# Mutating a nanobody against a VapC family toxin

The target was a type II toxin-antitoxin system VapC family toxin from Nocardioides sp.

Target sequence: MIHVDTHVLVWLYEGKPERLGDGARDLLDSEQLTASPMAALELTWLKESGRINPEPTEILAWLTRELGLTVDATPFAAVAAEAATETFAFTRDPFDRLIAANARAAGVRLLTKDRRLRNQLDFAIWPD

Starting nanobody, numbered sequentially along the chain: EVQLVESGGGLVQAGGSLRLSCVASGISIAGAKMAWYRQPPGNERDWVATIGIGDTEYADSVKGRFTVSRDNAKNTLYLQMNSLEPEDTATYYCWDDFSEIWGQGTLVTVSS

Structure prediction before any mutation:
């Protein structure tokens, strides 16, 4: 099982394999894909701010059907408590912080290109 | 149509100050991860600063001298540049992280 961030959700939906590199594609092919509910909320924010055209529900429904995506069920209180720890004090971005904390609370890795997340968190990865 | 339009560039003496503007249309900048980059003459684009929700980051070469901010009502991103040096001479670009859209750039020339 691996969590993916919001960028990865959109890249998978858009069919942009050039964004993923070989290592990330191998990992996505071998692992059960999961996303934080906060990544689902971020899709709505991206739609509202004009940055994506498809409806977030269409993106998630397609990823569920075609790639077996699940949305993480860790209780939100546990995710929020994890996000409040010193581990995530390097960022105030609520999407990044809660998405990363959700992966930590679930005990899994996070697939993300975000350099700050990867530099600060050993479970945040982008395999070559 | 999404556009980013930079302005406020010009000629300034070393030690001077300048404020750049980036007006966005077609997207909202409120809470968005956006950045300033610069391209010195004959060189590649270098990262300058990033602004996100409650976060800012700066390249080491500009820390303490440059400040990124935004005015959500005007849908405008700013770069306040103080204590300018000749090596700050570059074309400055506004960039939206998610959409990966660039502005056209605004030229800043710092004379000694």
């Amino acid at each position: 099982m691996i969590h993916v961030d919001t960028h990865v959700l959109v890249w998978l939906y858009e069919g942009k394999p050039e964004r993923l590199g070989d290592g990330a594609r191998d990992l996505l092919d071998s692992e059960q894909l999961t996303a934080s509910p906060m990544a689902a909320l971020e899709l709505t924010w991206l739609k509202e701010s004009g940055r994506i055209n498809p409806e977030p529900t269409e993106i998630l429904a397609w990823l569920t059907r075609e790639l077996g995506l699940t949305v993480d069920a860790t209780p939100f209180a546990a995710v929020a408590a994890e996000a409040a720890t010193e581990t995530f004090a390097f960022t105030r971005d609520p999407f990044d912080r809660l998405i990363a904390a959700n992966a930590r609370a679930a005990g899994v890795r996070l697939l993300t290109k975000d350099r700050r997340l990867r530099n600060q968190l050993d479970f945040a990865i982008w395999p070559d | 149509e999404v556009q980013l339009v930079e302005s406020g560039g010009g000629l300034v003496q070393a030690g001077g100050s300048l404020r750049l503007s980036c007006v966005a249309s077609g997207i909202s900048i409120a809470g968005a991860k956006m950045a300033w980059y610069r391209q010195p003459p004959g060189n590649e684009r270098d990262w300058v600063a990033t602004i996100g929700i409650g976060d800012t980051e700066y390249a080491d070469s500009v820390k303490g001298r440059f400040t990124v901010s935004r005015d959500n009502a005007k849908n405008t991103l700013y770069l306040q540049m103080n204590s300018l040096e000749p090596e700050d001479t570059a074309t400055y670009y506004c960039w939206d992280d998610f959409s990966e859209i660039w502005g056209q750039g605004t030229l800043v020339t710092v004379s000694s």

All structures and binding effects here were computed rather than measured.

## Phe98 to Ser, Glu100 to Tyr

Modelled with the target, this mutant seemed a far weaker binder than the starting design, the first reference. In the binder's CDR3, Phe98 had rested against target His7, Leu46 and Arg51, while Glu100 paired with target Arg19. The mutant could not be placed reliably, but losing both hydrophobic bulk and charge plausibly hurt.

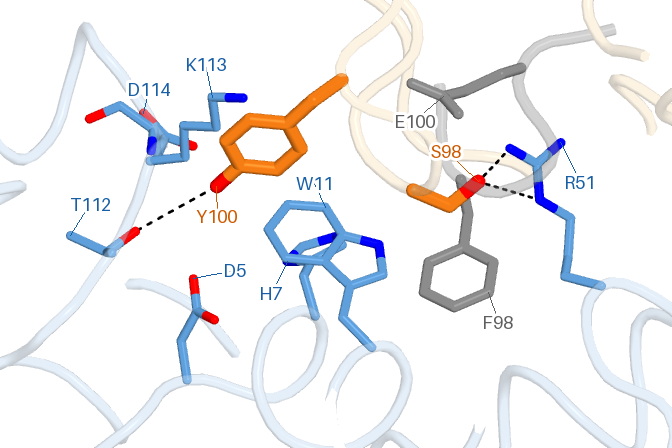
Phe98 to Ser and Glu100 to Tyr (old side chains gray, new orange) near target His7, Trp11 and Arg51 (blue). Only one of the repeated predictions is pictured each time, with dashes for its possible hydrogen bonds; a bond that most other predictions lack is treated as absent in the text.

## Ile27 to Val, Gly31 to Asp, Phe98 to Val, Glu100 to Tyr

The predicted effect on binding was negative, with no dependable pose. Valine shortened two binder side chains that had touched target Arg51, and tyrosine lacked the charge to pair with target Arg19. No single mutation could be blamed.

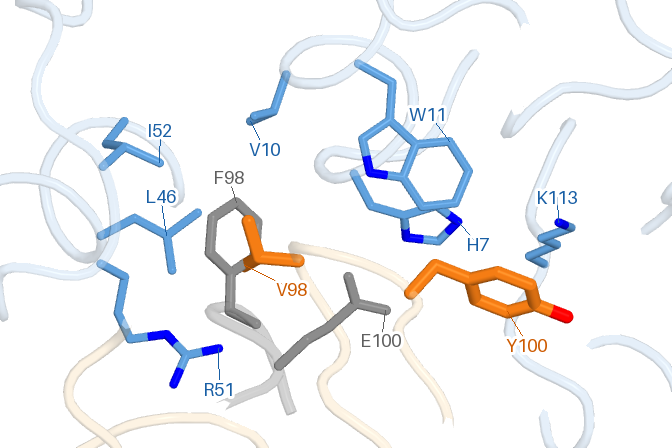
Phe98 to Val and Glu100 to Tyr near target His7, Leu46 and Arg51.

## Gly54 to Pro, Asp55 to Ser

This pair sharply reduced predicted binding and left the pose uncertain. Binder Asp55, in CDR2, had hydrogen-bonded to target Thr91 and the Arg92 backbone and formed a salt bridge with Arg116. Serine removed that charge, and proline may have distorted the loop.

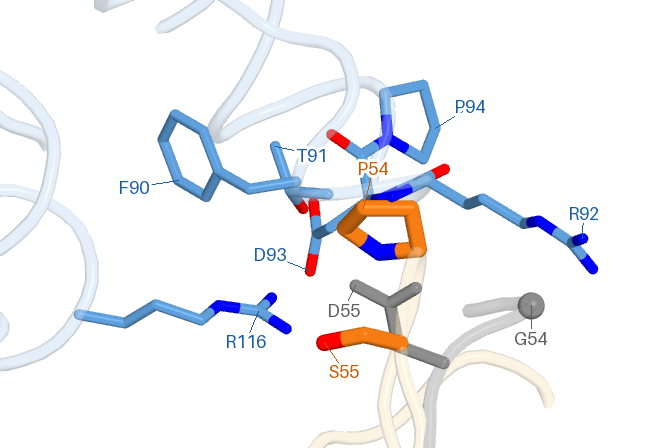
Gly54 to Pro and Asp55 to Ser, overlaid on the reference pose, near target Thr91, Arg92 and Arg116.

## Ile27 to Gln, Ala32 to Phe, Glu57 to Asp, Glu100 to Asn

The modelled mutant looked much weaker and had no convincing placement. Possible costs included binder Ile27's packing against target Gly50 and Arg51, the salt bridge to target Arg19, and crowding from the new phenylalanine.

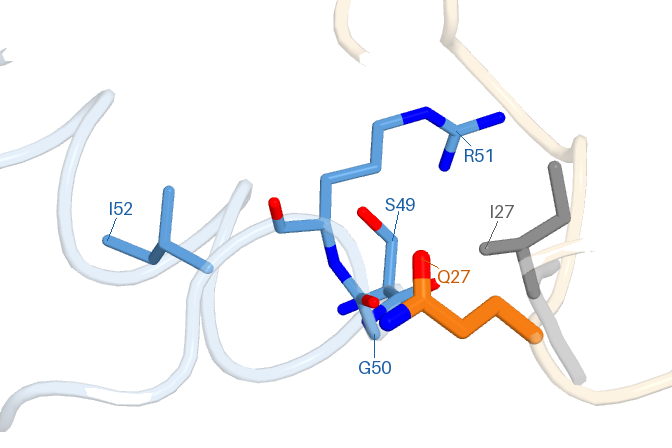
Ile27 to Gln, overlaid on the reference pose, near target Gly50 and Arg51.

## Ser28 to Arg, Asp55 to Lys

The computed effect was strongly negative. Binder Ser28 had bonded to target Ser49 and Arg51, and binder Asp55 had sat against target Arg92 and Arg116. Both mutations brought positive charge toward arginines, suggesting repulsion, though no reliable pose emerged.

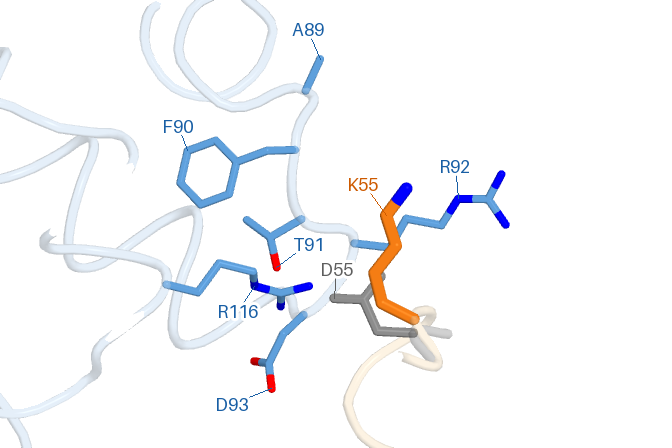
Asp55 to Lys, overlaid on the reference pose, near target Arg92 and Arg116.

## Ser28 to Gly

This CDR1 mutation did essentially nothing to predicted binding and was not kept. Packing on target Ser49 disappeared, but the backbone hydrogen bonds to Ser49 and Arg51 survived, suggesting the side chain was dispensable.

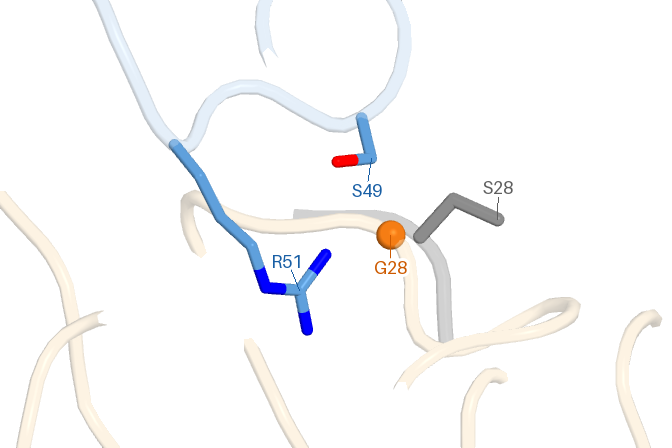
Ser28 to Gly beside target Ser49 and Arg51.

## Ile53 to His

In the model, this CDR2 mutant seemed no different as a binder. Isoleucine had lain against target Pro94 and Phe95, whereas histidine met Trp45 and Pro94, apparently an even trade of aromatic neighbours. The starting design remained the reference.

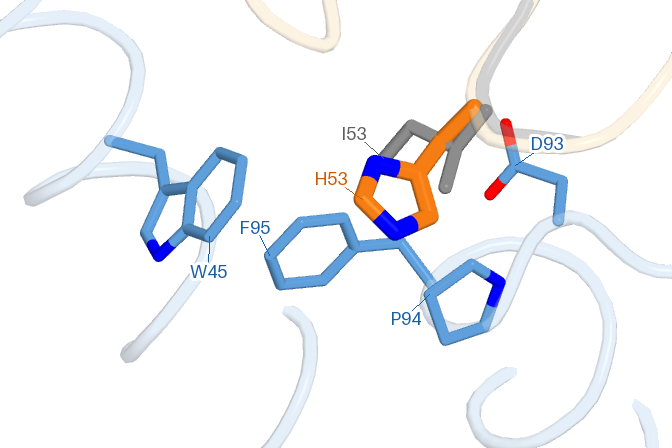
Ile53 to His among target Trp45, Pro94 and Phe95.

## Ile53 to His, Asp55 to Asn, Glu57 to Asp, Phe98 to Leu

The predicted effect was positive, and this mutant became the reference. The pose shifted, giving up some CDR1 contacts while binder Tyr37 reached target Arg115.

Binder His53 hydrogen-bonded to target Glu42 and packed against Trp45 and Phe95. Neutral binder Asn55 rested on target Arg92 and Asp93. Where binder Glu57 had only grazed the target, Asp57 took over Asp55's former role, bonding to target Thr91 and the Arg92 backbone and pairing with Arg92 and Arg116.

Binder Leu98 kept phenylalanine's partners, adding target Val10 and a backbone hydrogen bond to Trp11. The credit belonged to the combination, since His53 alone had made no predicted difference.

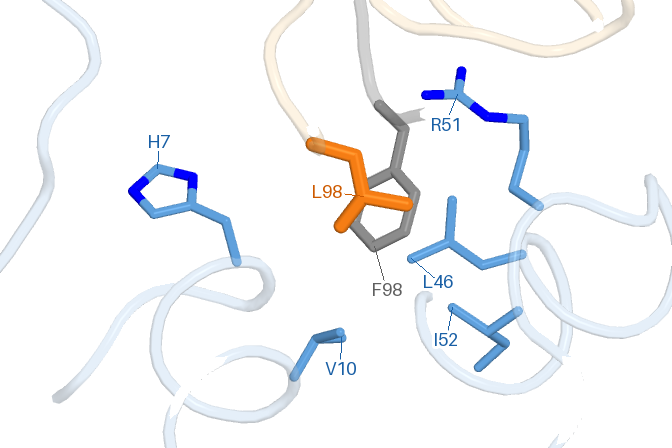
Phe98 to Leu among target His7, Val10, Leu46 and Arg51.

## Lys33 to Arg, Asp57 to Leu

These mutations greatly reduced predicted binding, leaving no trustworthy pose. Leucine could not reproduce binder Asp57's polar network. Binder Lys33 had bridged target Asp96 and Asp114, and arginine kept the charge but may have fitted poorly.

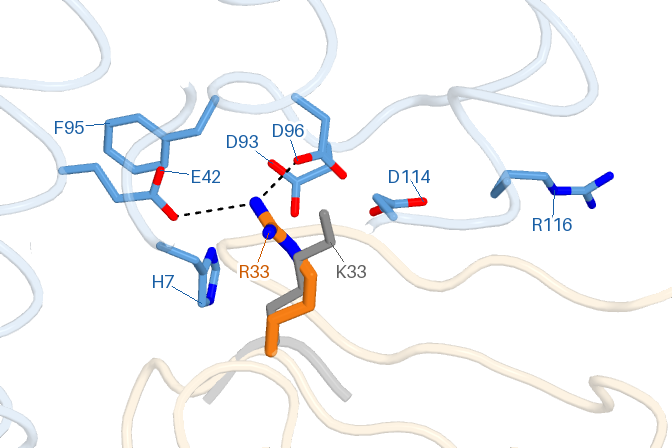
Lys33 to Arg near target Asp96 and Asp114.

## His53 to Ile, Leu98 to Phe

This double reversion was modelled as a far weaker binder. Both residues still packed, and the pose shifted to recover CDR1 contacts, but the hydrogen bonds to target Glu42 and Trp11 vanished. Binder His53, Leu98 or both therefore seemed important in this background.

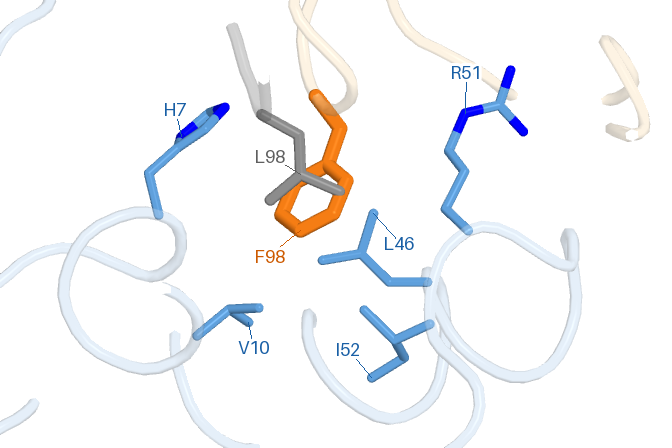
Leu98 to Phe among target Val10, Leu46 and Ile52.

## Lys33 to Asn, Asp57 to Asn, Asp97 to Ser, Leu98 to Asp

The expected effect on binding was severely negative, and the pose was unresolved. Binder positions 33 and 57 lost their salt-bridging charges, and Asp97's hydrogen bond to target His7 was put at risk. Aspartate also probably suited target Val10 and Leu46 poorly.

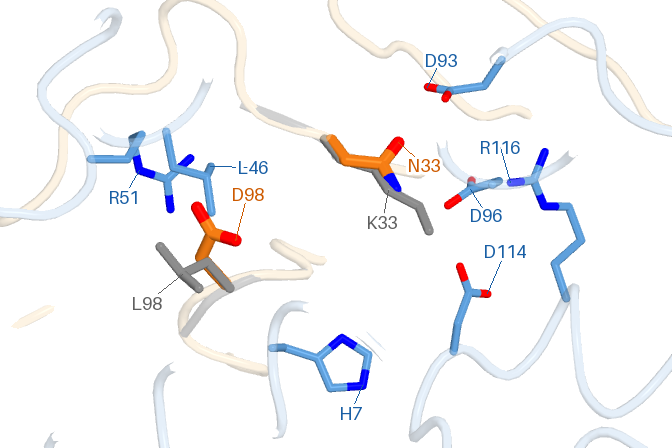
Leu98 to Asp and Lys33 to Asn, overlaid on the reference pose, near target Leu46, Asp96 and Asp114.

## Lys33 to Gly, Asn55 to Ser, Thr56 to Ile, Ser99 to Val

This mutant lowered predicted binding. Glycine erased the salt bridges to target Asp96 and Asp114, a likely cost. Binder Ser55 kept only its packing on target Arg92, while Ile56 lost a backbone bond to that residue. Binder Val99's new backbone bond to target Arg19 apparently could not compensate.

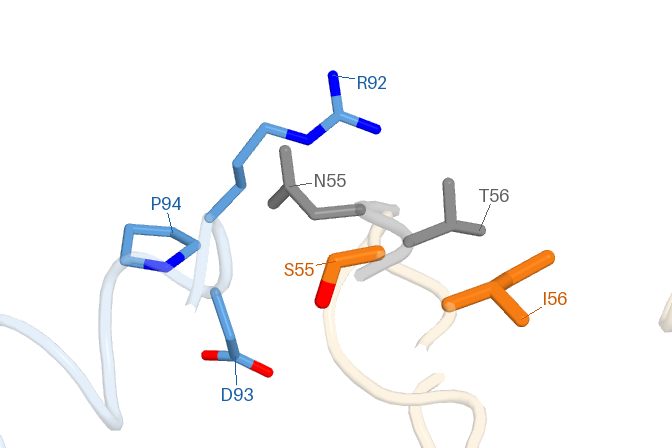
Asn55 to Ser and Thr56 to Ile near target Arg92 and Asp93.

## Ala32 to Gly

Modelled in the complex, this CDR1 mutant appeared stronger and became the reference. Both residues merely brushed target Arg51, so direct contacts did not explain the gain. Glycine may have let the loops resettle: binder His53 gained a backbone bond to target Asp93 and binder Glu100 paired with target Lys113, although some bonds to target Arg92 were lost.

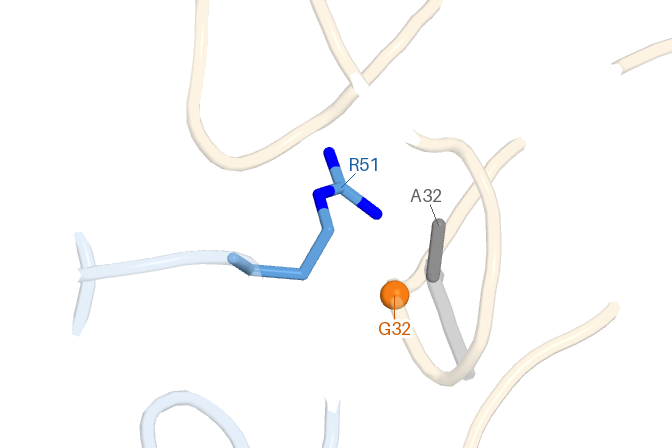
Ala32 to Gly near target Arg51.

## Lys33 to Tyr, Ser99 to Gly

The effect on computed binding was large and negative. Binder Tyr33 hydrogen-bonded to target Asp96 and Asp114 where lysine had formed salt bridges. Binder position 99 hardly touched the target either way, so lost charge was the likelier cause, though a looser CDR3 could have contributed.

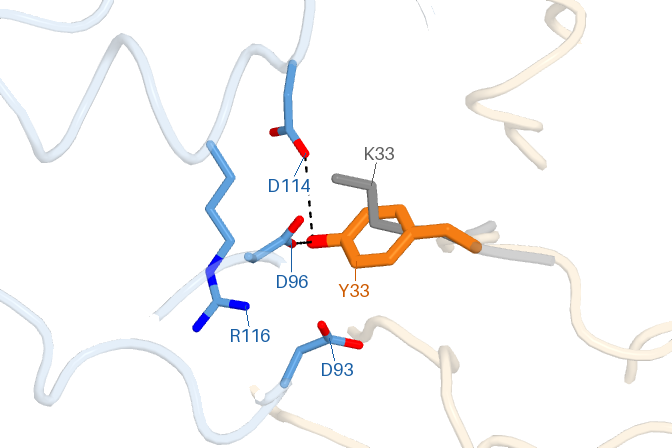
Lys33 to Tyr near target Asp93, Asp96 and Asp114.

## Asn55 to Ser, Glu100 to Asp

This pair improved predicted binding and was carried forward. Binder Ser55 gave up packing on target Arg92 and gained a hydrogen bond to Asp93, whose carboxylate suits a hydroxyl donor. Binder Asp100 kept glutamate's contacts with target Trp11 and Lys113, perhaps with less flexibility to lose. Neither mutation was tested alone.

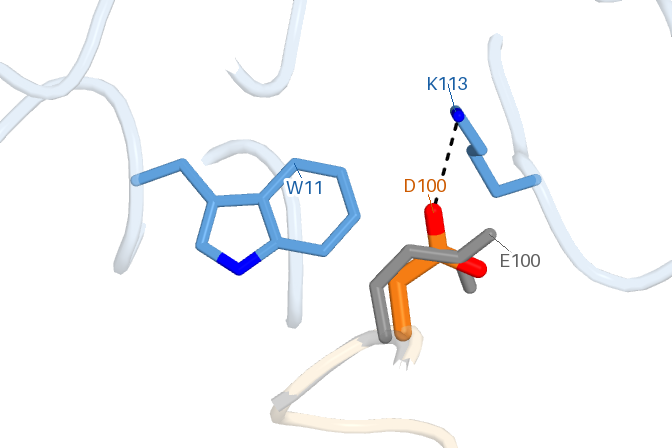
Glu100 to Asp beside target Trp11 and Lys113.

## Ile29 to Asn, Gly54 to Gln, Ser55 to Asn, Asp97 to Glu

The model suggested a weaker binder. Binder Glu97 lost aspartate's hydrogen bond to target His7 and approached target Asp5 and Asp114, probably causing repulsion. Binder Asn55 traded the bond to target Asp93 for one to the Arg92 backbone. The other two positions made little contact before or after.

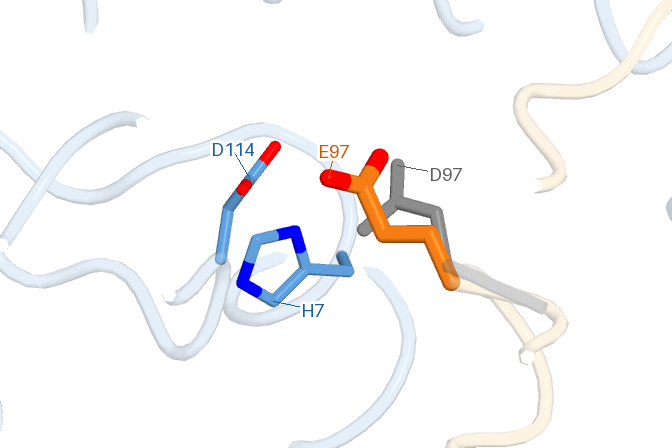
Asp97 to Glu near target His7 and Asp114.

## Ser99 to Gln

The predicted effect was neutral, so the reference stood. Glutamine reached from CDR3 to hydrogen-bond with target Arg19, which serine had only skimmed. That bond may have offered little over bonding to water.

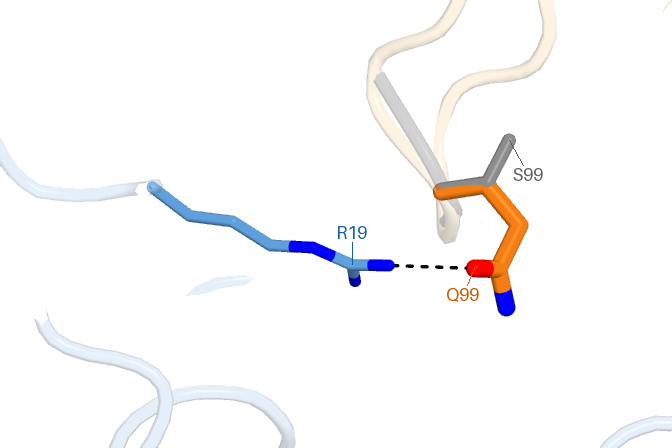
Ser99 to Gln beside target Arg19.

## Ala30 to Glu, Asp57 to Glu

Relative to the reference, this pair reduced predicted binding. Binder position 30 stayed peripheral, and Glu57 kept the bonds to target Thr91, Arg92 and Arg116. Its extra length may have nudged CDR2, since binder Thr50 lost packing on target Arg116, and binder His53 lost some contact with target Glu42 and Asp93.

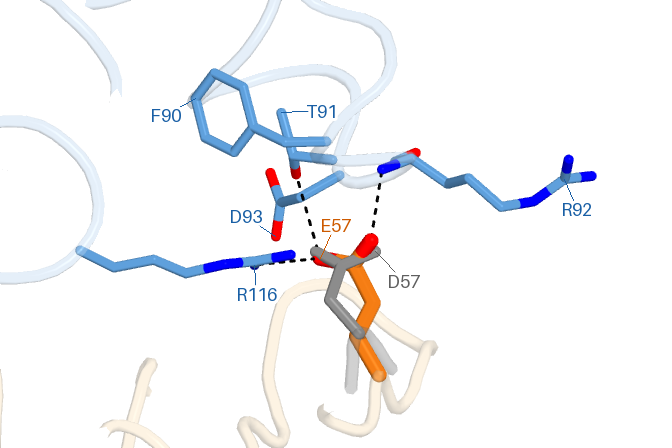
Asp57 to Glu near target Thr91, Arg92 and Arg116.

## The final design and what the predictions favored

The best design carried Ala32 to Gly, Ile53 to His, Asp55 to Ser, Glu57 to Asp, Phe98 to Leu and Glu100 to Asp. It was predicted to bind far better than the start, with a confidently modelled interface.

Final sequence: EVQLVESGGGLVQAGGSLRLSCVASGISIAGGKMAWYRQPPGNERDWVATIGHGSTDYADSVKGRFTVSRDNAKNTLYLQMNSLEPEDTATYYCWDDLSDIWGQGTLVTVSS

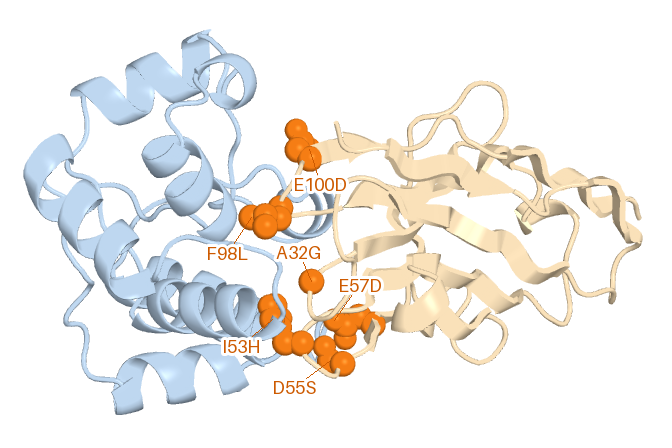
The final complex, with the target pale blue, the binder pale orange and the changed side chains as orange spheres.

The predictions favored charges matched to each patch of the target: binder Lys33 against target Asp96 and Asp114, binder Asp57 against target Arg116, binder Asp96 against target Arg51, and binder Asp100 against target Lys113. They also favored binder Leu98 on the hydrophobic patch at target Val10 and Leu46, together with binder His53, which both packed and hydrogen-bonded around target Glu42, Trp45 and Phe95. Small residues completed the binder's side, with glycine at 32 and serine at 55.

The changes to avoid, mostly inferred from combined mutations, were replacing binder Lys33, leaving CDR2 without an acid facing the target's arginines, lengthening the binder's aspartates at 57 or 97, and making its position 98 small or polar.